Side-chain choices for a nanobody against a thioredoxin-like protein

The nanobody covers a surface made mostly of loops on its target, a thiol-disulfide isomerase or thioredoxin. This patch mixes aromatic and aliphatic side chains with charged ones. All structures and binding effects here are predictions, drawn from evaluating modelled interfaces and not from measurement.

Target sequence: MRGYDRRTFLTATGAAVTALSGCTQLPGSRDGPGASGDGDAGTGDGAQTLDTLDVGGSPGETMAVVPDGTVTLLDFFATYCAPCKPQMAELREVRSAFPDVHMLSITWERDAATVRSFWREYDGTWPVAMDPEVETGPVYDVRALPTMLVVDADGAETWRHKGLAAAATIETELEAARQ

Starting nanobody: QVQLQESGGGLVQAGGSLRLSCAASGRPTIFFTMGWYRQAPGKEREFVATIGLYGSAEYADSVKGRFTISRDNAKNTVYLQMNSLKPEDTAVYYCAAGQPEEVDEPVRNPEDMEYWGQGTQVTVSS

Structure prediction before any mutation:
């Protein structure tokens, strides 16, 4: 039996050099006219944001992925993943039961038309965003699809689930995170 | 179906550099581990490098320190920067893509790669 030791130690860390940049500030760097894309040093308010699609219950507005001060349910999915299809019905029930929770589905797919068709077909009643740069994947350590996370109002992850999850299970974890 | 299109091969002197590119197109519904394999005349196809969706990379021992794999997910393109080339690197280089068991997992075994490009010749002269 051949086992590989899987070591993720060679991640191409484009921004790795910034690891110690906490205090060498030159604040804000004035905008160099350089052509270098710059990570996001100037984004400001702390929350990563994504644009949502304007389809079904998704408003087409920019939203924080995990805003401060509210409980968040993140759903990482793909339109072709088999368990992601029945997951939509469970998430509709959750949306109805918990309208005050920040609920966001995220896909790394690149084709908005495909995602819009999925939201229409499976009656998505909450926001959906695309992240074709796959920026959210490593941030939340997503290893399989679907994956859901519950994050409490202080920004702490309180629950994570791979695969299909029943609405009742999700609702239990959202209620626990509210307390 | 996924289609893979390689470019960047050619003839180079020993010690030189080349950069290979592989653009993926078609149905982008599964996020693949992508990589490079090579085959010299009379030899079996061998692993060169793979890279997962988040950038986790793995290299064959014979190329470590000389080759760097990278990817641009928004363009669905993977690159192989080949430095300090040796005559032993002469081969047809194939781009490949396959579904990993976990997101970002590197894959070494060519049998785990479902899609293959046509190959691009790299020739390193003495």
């Amino acid at each position: 039996m051949r086992g590989y030791d899987r070591r993720t130690f060679l991640t191409a860390t484009g921004a790795a050099v910034t690891a110690l940049s906490g205090c060498t500030q030159l604040p804000g760097s004035r905008d160099g006219p350089g052509a270098s894309g710059d990570g996001d040093a100037g984004t400001g308010d702390g929350a990563q944001t994504l644009d949502t699609l304007d389809v079904g219950g998704s408003p087409g507005e920019t939203m924080a992925v995990v805003p401060d001060g509210t409980v968040t349910l993140l759903d990482f999915f793909a339109t072709y993943c088999a368990p992601c299809k029945p997951q939509m019905a469970e998430l509709r029930e959750v949306r109805s039961a918990f309208p005050d929770v920040h609920m966001l589905s995220i896909t790394w797919e690149r084709d908005a038309a495909t995602v819009r068709s999925f939201w229409r077909e499976y009656d998505g009643t909450w926001p959906v965003a695309m992240d074709p740069e796959v920026e959210t994947g490593p941030v939340y350590d997503v290893r399989a699809l679907p994956t859901m996370l519950v994050v409490d109002a202080d920004g702490a992850e309180t629950w994570r689930h791979k695969g299909l999850a029943a609405a009742a299970t999700i609702e239990t974890e959202l209620e626990a995170a509210r307390q | 179906q996924v289609q893979l299109q390689e470019s960047g091969g050619g003839l180079v002197q020993a010690g030189g550099s080349l950069r290979l590119s592989c653009a993926a197109s078609g149905r982008p519904t599964i996020f693949f581990t992508m990589g490079w394999y090579r085959q010299a005349p009379g030899k079996e196809r061998e692993f060169v490098a793979t890279i997962g969706l988040y950038g986790s990379a793995e290299y064959a021992d014979s190329v470590k320190g000389r080759f760097t794999i990278s990817r641009d997910n928004a363009k669905n393109t993977v690159y192989l920067q080949m430095n300090s080339l040796k005559p032993e690197d002469t081969a047809v280089y194939y781009c490949a893509a396959g579904q990993p068991e976990e997101v970002d997992e590197p894959v070494r075994n060519p049998e785990d790669m479902e899609y293959w490009g046509q190959g691009t010749q790299v020739t390193v002269s003495s």

Numbering runs sequentially along each chain, without an antibody scheme. At the start, the binder's CDR1 loop meets target Y80 and W108, CDR2 lies against W108, V134, G137, P138 and V142, and CDR3 reaches W108 and R143. Each round makes substitutions in the working design, the best binder so far, and is judged against it.

1. Y54→F removes the hydroxyl from a CDR2 tyrosine that contacts target W108, V134, G137, P138 and V142 and hydrogen-bonds to the V142 backbone. The prediction is essentially unchanged, and Y54 stays. Phenylalanine keeps the same neighbours and adds target R143, which also gains bonds to CDR3. The hydroxyl appears dispensable.

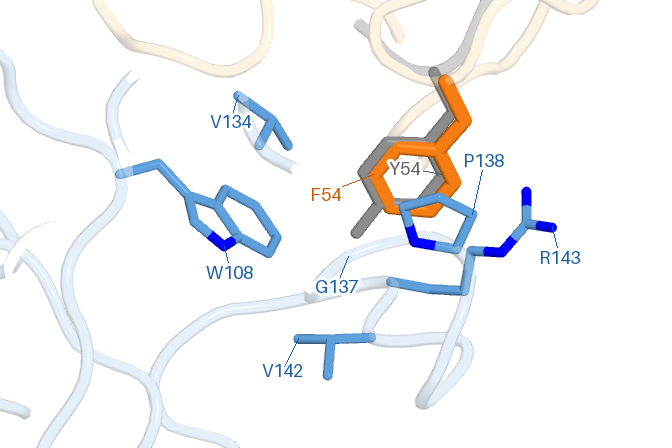
Y54→F, with the old side chain gray, the new one orange, and target residues including W108, V134 and V142 blue. The close-ups each come from a single predicted structure, whose polar contacts are dashed; only those that persist from model to model count as bonds in the text.

2. Y54→T puts a short, branched side chain in place of the same ring between target W108 and V142. The result is a large predicted loss, and the substitution is dropped. The variant cannot be placed reliably on the target, plausibly because threonine is too small to fill the ring's space.

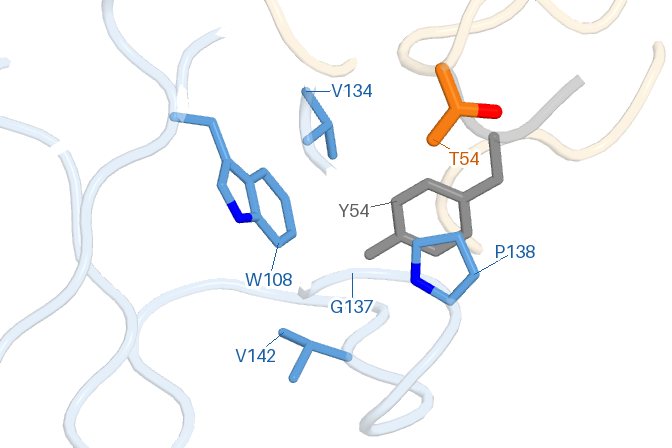
Y54→T beside target W108, V134, G137, P138 and V142.

3. F31→M exchanges a CDR1 ring resting on target W108 for a flexible nonpolar chain. This is expected to help, and M31 enters the working design. The binder repositions, with M31 reaching target L145 and Y54 easing away from target V142. Methionine's flexibility may let this version of the loop fit more comfortably.

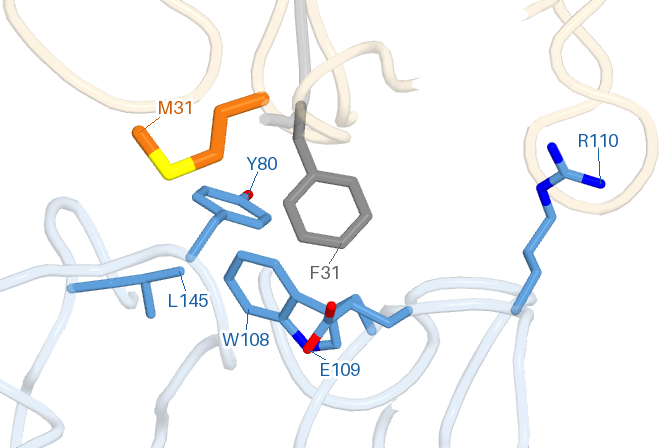
F31→M with target Y80, W108, E109, R110 and L145.

4. P28→N/M113→Y changes residues in CDR1 and CDR3, neither in consistent contact with the target. The pair gives a predicted gain, and both are carried forward. In an adjusted pose, N28 meets target Y80 and framework A74 forms a backbone hydrogen bond with target P132, while Y113 finds no steady partner. The contacts point toward N28, but neither substitution is tested alone.

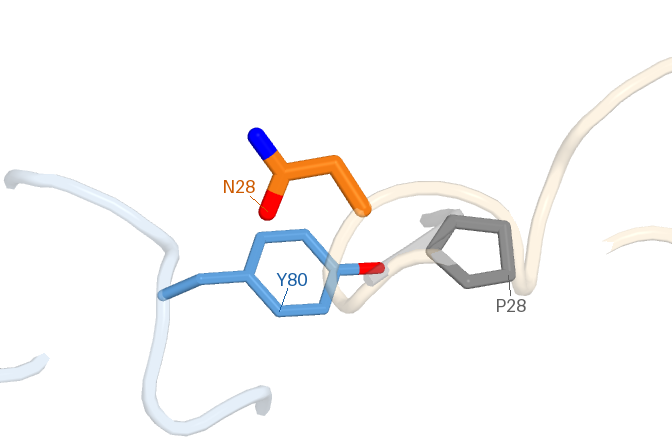
P28→N next to target Y80.

5. T29→V/Y54→R alters a CDR1 threonine that grazes target R110, along with the tyrosine seated against target W108, V134, G137 and P138. A large predicted loss follows, and neither is kept. No dependable pose emerges. Putting a charge into the ring's mostly nonpolar site is a likely cause, although V29 may contribute.

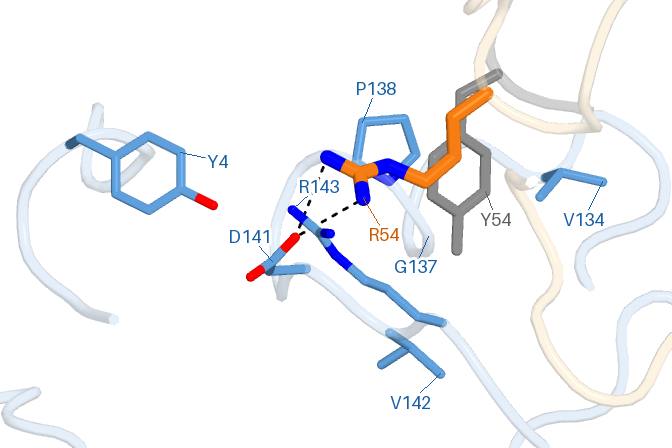
Y54→R among target residues including V134, P138, D141 and R143.

6. R27→T shortens a CDR1 arginine that only brushes target T79, Y80 and T114. The predicted effect is neutral, so R27 remains. The binder moves, and T27 has no persistent contact, suggesting that the arginine's light contacts contribute little here.

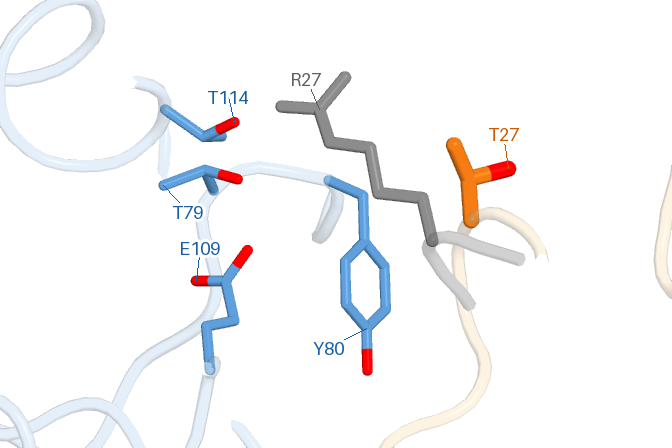
R27→T with target T79, Y80, E109 and T114.

7. E102→S removes a CDR3 charge that paired with target R143 at the start but now makes only glancing contact. The prediction stays about level, and E102 is retained. Serine also just reaches R143. As the binder resettles, N28 trades target Y80 for E109 and D111, and M31 leaves target L145. The negative charge seems unnecessary.

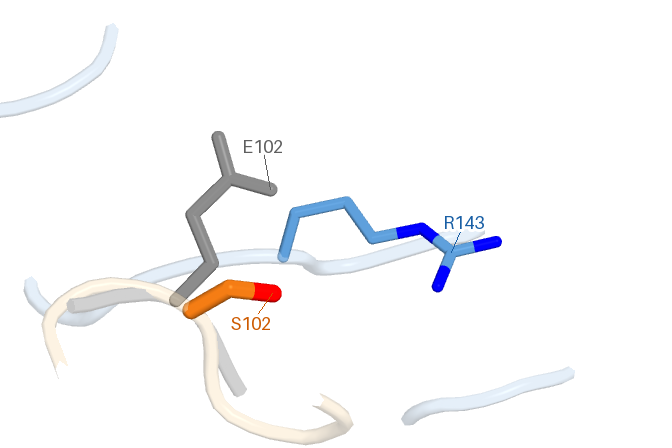
E102→S near target R143, with the old binder superimposed on the new pose.

8. M31→F restores the original ring where methionine touches target W108 and L145. This is expected to hurt, and the working design keeps M31. Phenylalanine contacts both residues plus target Y80 in an altered pose, so lost contacts do not explain the result. The stiffer ring may suit this loop less well, consistent with round 3.

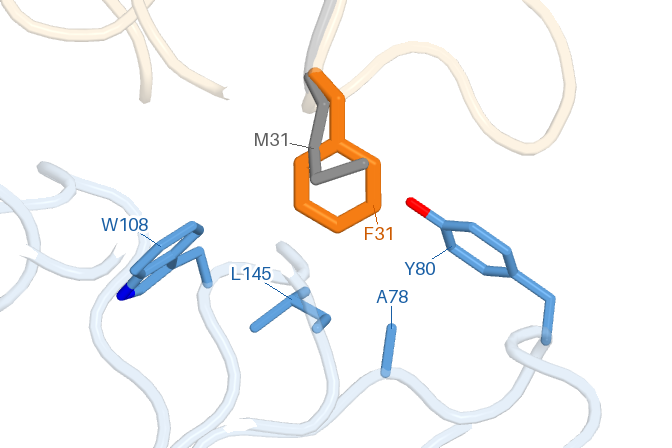
M31→F with target A78, Y80, W108 and L145, the old binder overlaid on the new pose.

9. N28→S/V103→A trims two side chains: the CDR1 asparagine against target Y80, and a CDR3 valine that lies on target R143 and shares a backbone hydrogen bond with it. The predicted loss is large, and both are discarded. The complex has no reliable arrangement. Alanine could still make the backbone bond, so lost valine packing may matter, but its effect cannot be separated from that of S28.

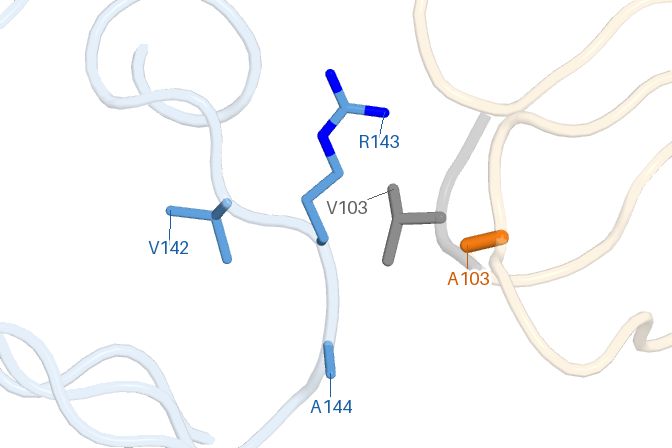
V103→A with target V142, R143 and A144, the variant superimposed on the earlier pose.

10. L53→D puts a carboxylate in CDR2 where leucine rests against target W108 and V134. It is expected to hurt badly, and L53 stays. Modelling yields no trustworthy pose. Aspartate would probably have to shed water against these nonpolar neighbours with no opposite charge to compensate.

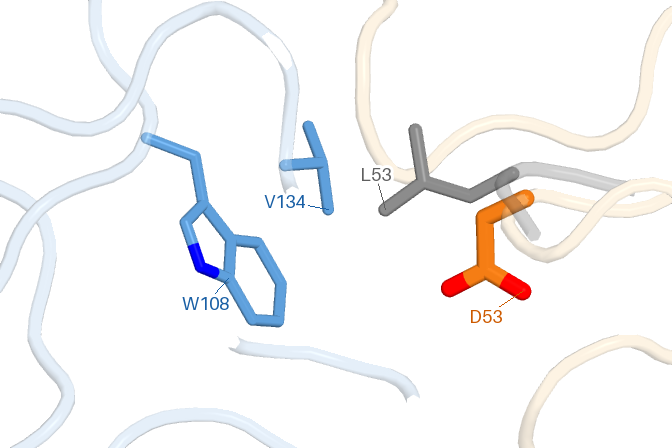
L53→D beside target W108 and V134, the variant overlaid on the earlier pose.

11. R27→T/M31→F combines the substitutions of rounds 6 and 8, replacing the arginine that skims target T79, Y80 and T114 and the methionine on target W108 and L145. Together they bring a predicted gain, and both join the working design. The binder reseats: T27 and T29 make backbone hydrogen bonds to target R110, N28 leaves target Y80 to hydrogen-bond with E109, and F31 has no steady contact. Since one substitution alone is neutral and the other unfavorable, the benefit probably comes from a CDR1 arrangement that depends on both.

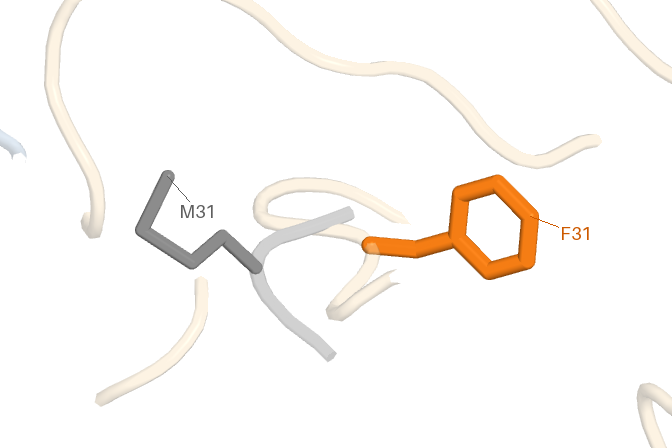
M31→F with the old binder superimposed on the new pose and no target residue near enough to draw.

12. V103→F enlarges the CDR3 valine that now contacts target W108, R143 and A144. The outcome is a large predicted loss, so valine is kept. The ring adds target V142 and L145 and the backbone bond to R143 survives, but the binder shifts, breaking the bonds from T27 to target R110 and from N28 to target E109. Extra local packing seems to come at the expense of CDR1.

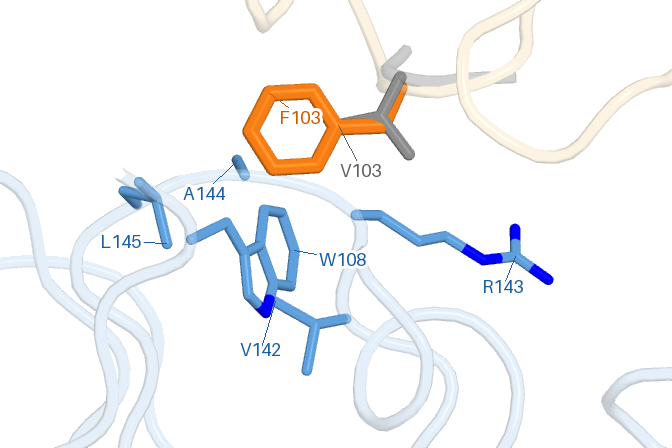
V103→F with target W108 and V142 through L145, the old binder overlaid on the new pose.

13. Y54→K places a flexible, positive chain where the ring spans target W108, V134, G137, P138 and V142. This is expected to hurt greatly and is not adopted. No convincing pose is found. Lysine lacks a flat face for packing, and its charge probably fits the site poorly.

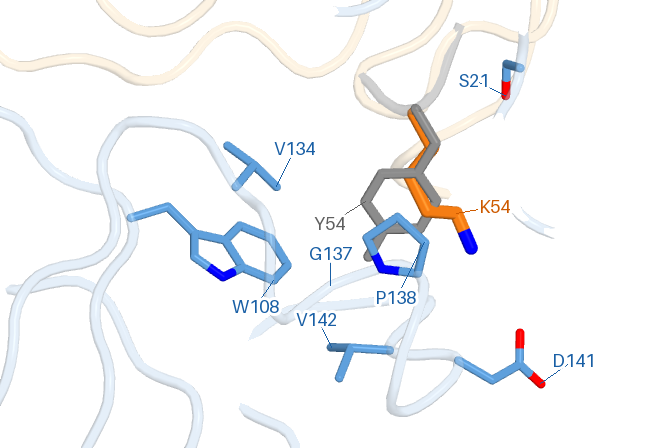
Y54→K near target W108, V134, D141 and V142, the variant superimposed on the earlier pose.

14. Y54→P/E102→K removes that same ring and reverses the charge of the glutamate lightly touching target R143. With a large predicted loss, the pair is set aside. The binder's placement becomes uncertain. Proline may distort CDR2 as well as vacate the ring's site, and lysine may repel R143, but their shares are unknown.

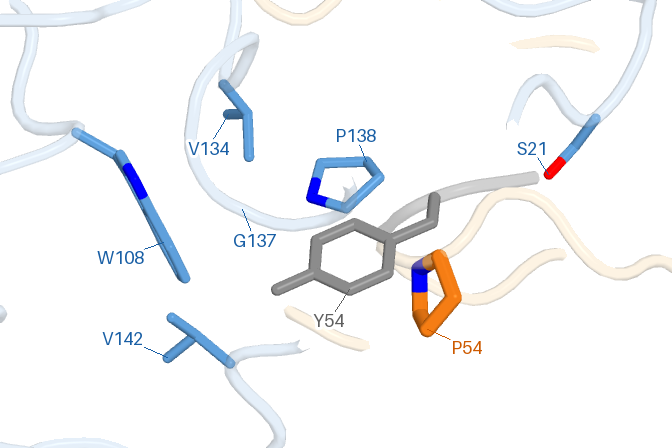
Y54→P near target W108, V134, P138 and V142, the variant overlaid on the earlier pose.

15. Y54→T repeats the substitution of round 2 in the current working design, where tyrosine has the same target neighbours and the same bond to the V142 backbone. Again the predicted loss is large, and Y54 remains. With no credible pose, it appears that the rearranged CDR1 cannot make up for the missing ring.

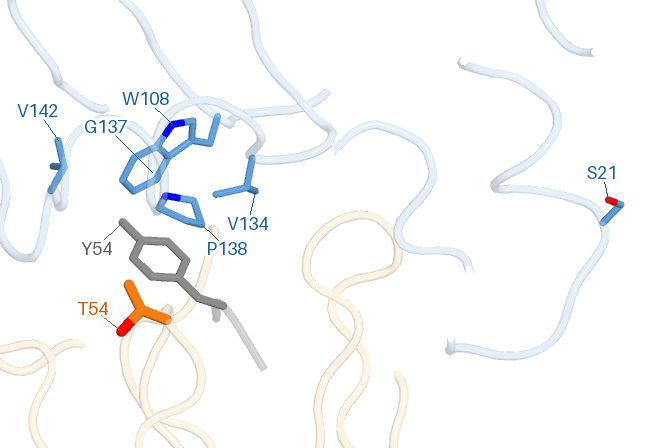
Y54→T among target residues including W108, V134, P138 and V142.

16. E102→L puts a nonpolar side chain in place of the glutamate at the edge of target R143. Predicted binding hardly changes, and the working design keeps E102. Leucine lies more fully against the arginine, to no evident benefit. Taken with round 7, this suggests a tolerant position.

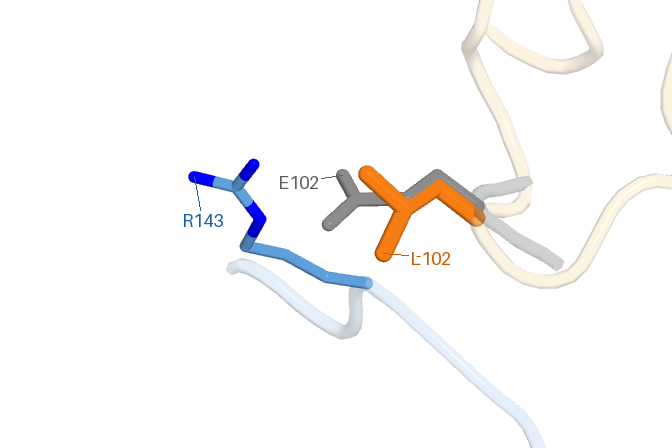
E102→L beside target R143.

17. N28→R/Y54→H replaces the asparagine hydrogen-bonded to target E109 and the backbones of R110 and D111, and the tyrosine lying between target W108 and V142. The pair produces a large predicted loss and is not kept. In a changed pose, R28 forms a salt bridge with target E109, hydrogen-bonds to T79 and touches T114. H54 holds target G137, P138 and V142 but loses W108 and V134. Binder T29 also loses its bond to target R110, and binder E101 its salt bridge with target K162. The smaller, more polar ring, the disturbed CDR1, or both could be responsible.

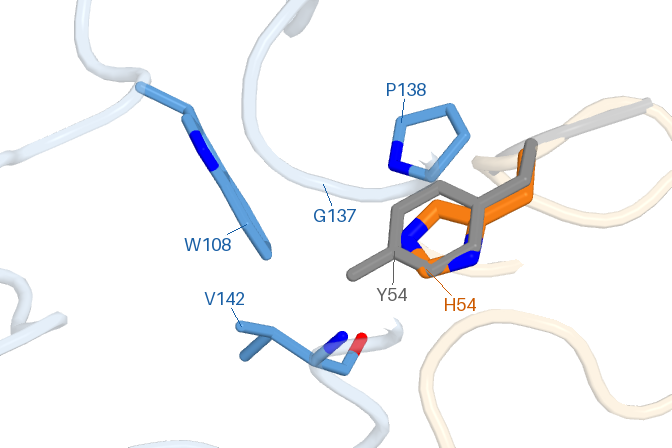
Y54→H with target W108, G137, P138 and V142, the old binder superimposed on the new pose.

The best design overall is that of round 11. It carries R27→T/P28→N/M113→Y, with position 31 back to phenylalanine. Its interface is modelled with confidence, and it shows a large predicted gain over the start.

Final nanobody: QVQLQESGGGLVQAGGSLRLSCAASGTNTIFFTMGWYRQAPGKEREFVATIGLYGSAEYADSVKGRFTISRDNAKNTVYLQMNSLKPEDTAVYYCAAGQPEEVDEPVRNPEDYEYWGQGTQVTVSS

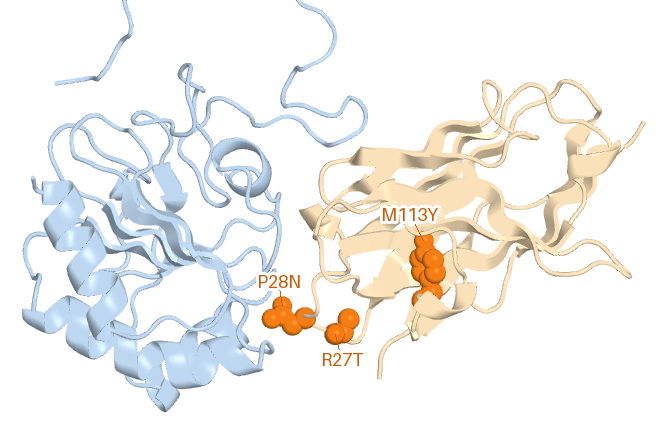
The final complex, with the target pale blue, the binder pale orange, and side chains that differ from the start as orange spheres.

Against this target, the predictions favor a nonpolar CDR2 anchor on target W108 and V134: leucine at binder position 53 and a six-membered aromatic ring at 54, either tyrosine or phenylalanine. Aspartate at 53 and threonine or lysine at 54 are strongly disfavored, as are the tested pairs that put arginine, proline or histidine at 54. In CDR3, a medium-sized valine suits position 103, whose backbone pairs with target R143. Phenylalanine there fares poorly, as does alanine combined with S28, whereas position 102 accepts glutamate, serine or leucine.

In CDR1, the predictions favor small polar residues, with T27, N28 and T29 hydrogen-bonding to the target loop from E109 to D111. The preference at binder position 31 depends on context: methionine does better alongside R27, yet phenylalanine with T27 does better still. Added bulk is best avoided when its new contacts pull CDR1 away from this target loop.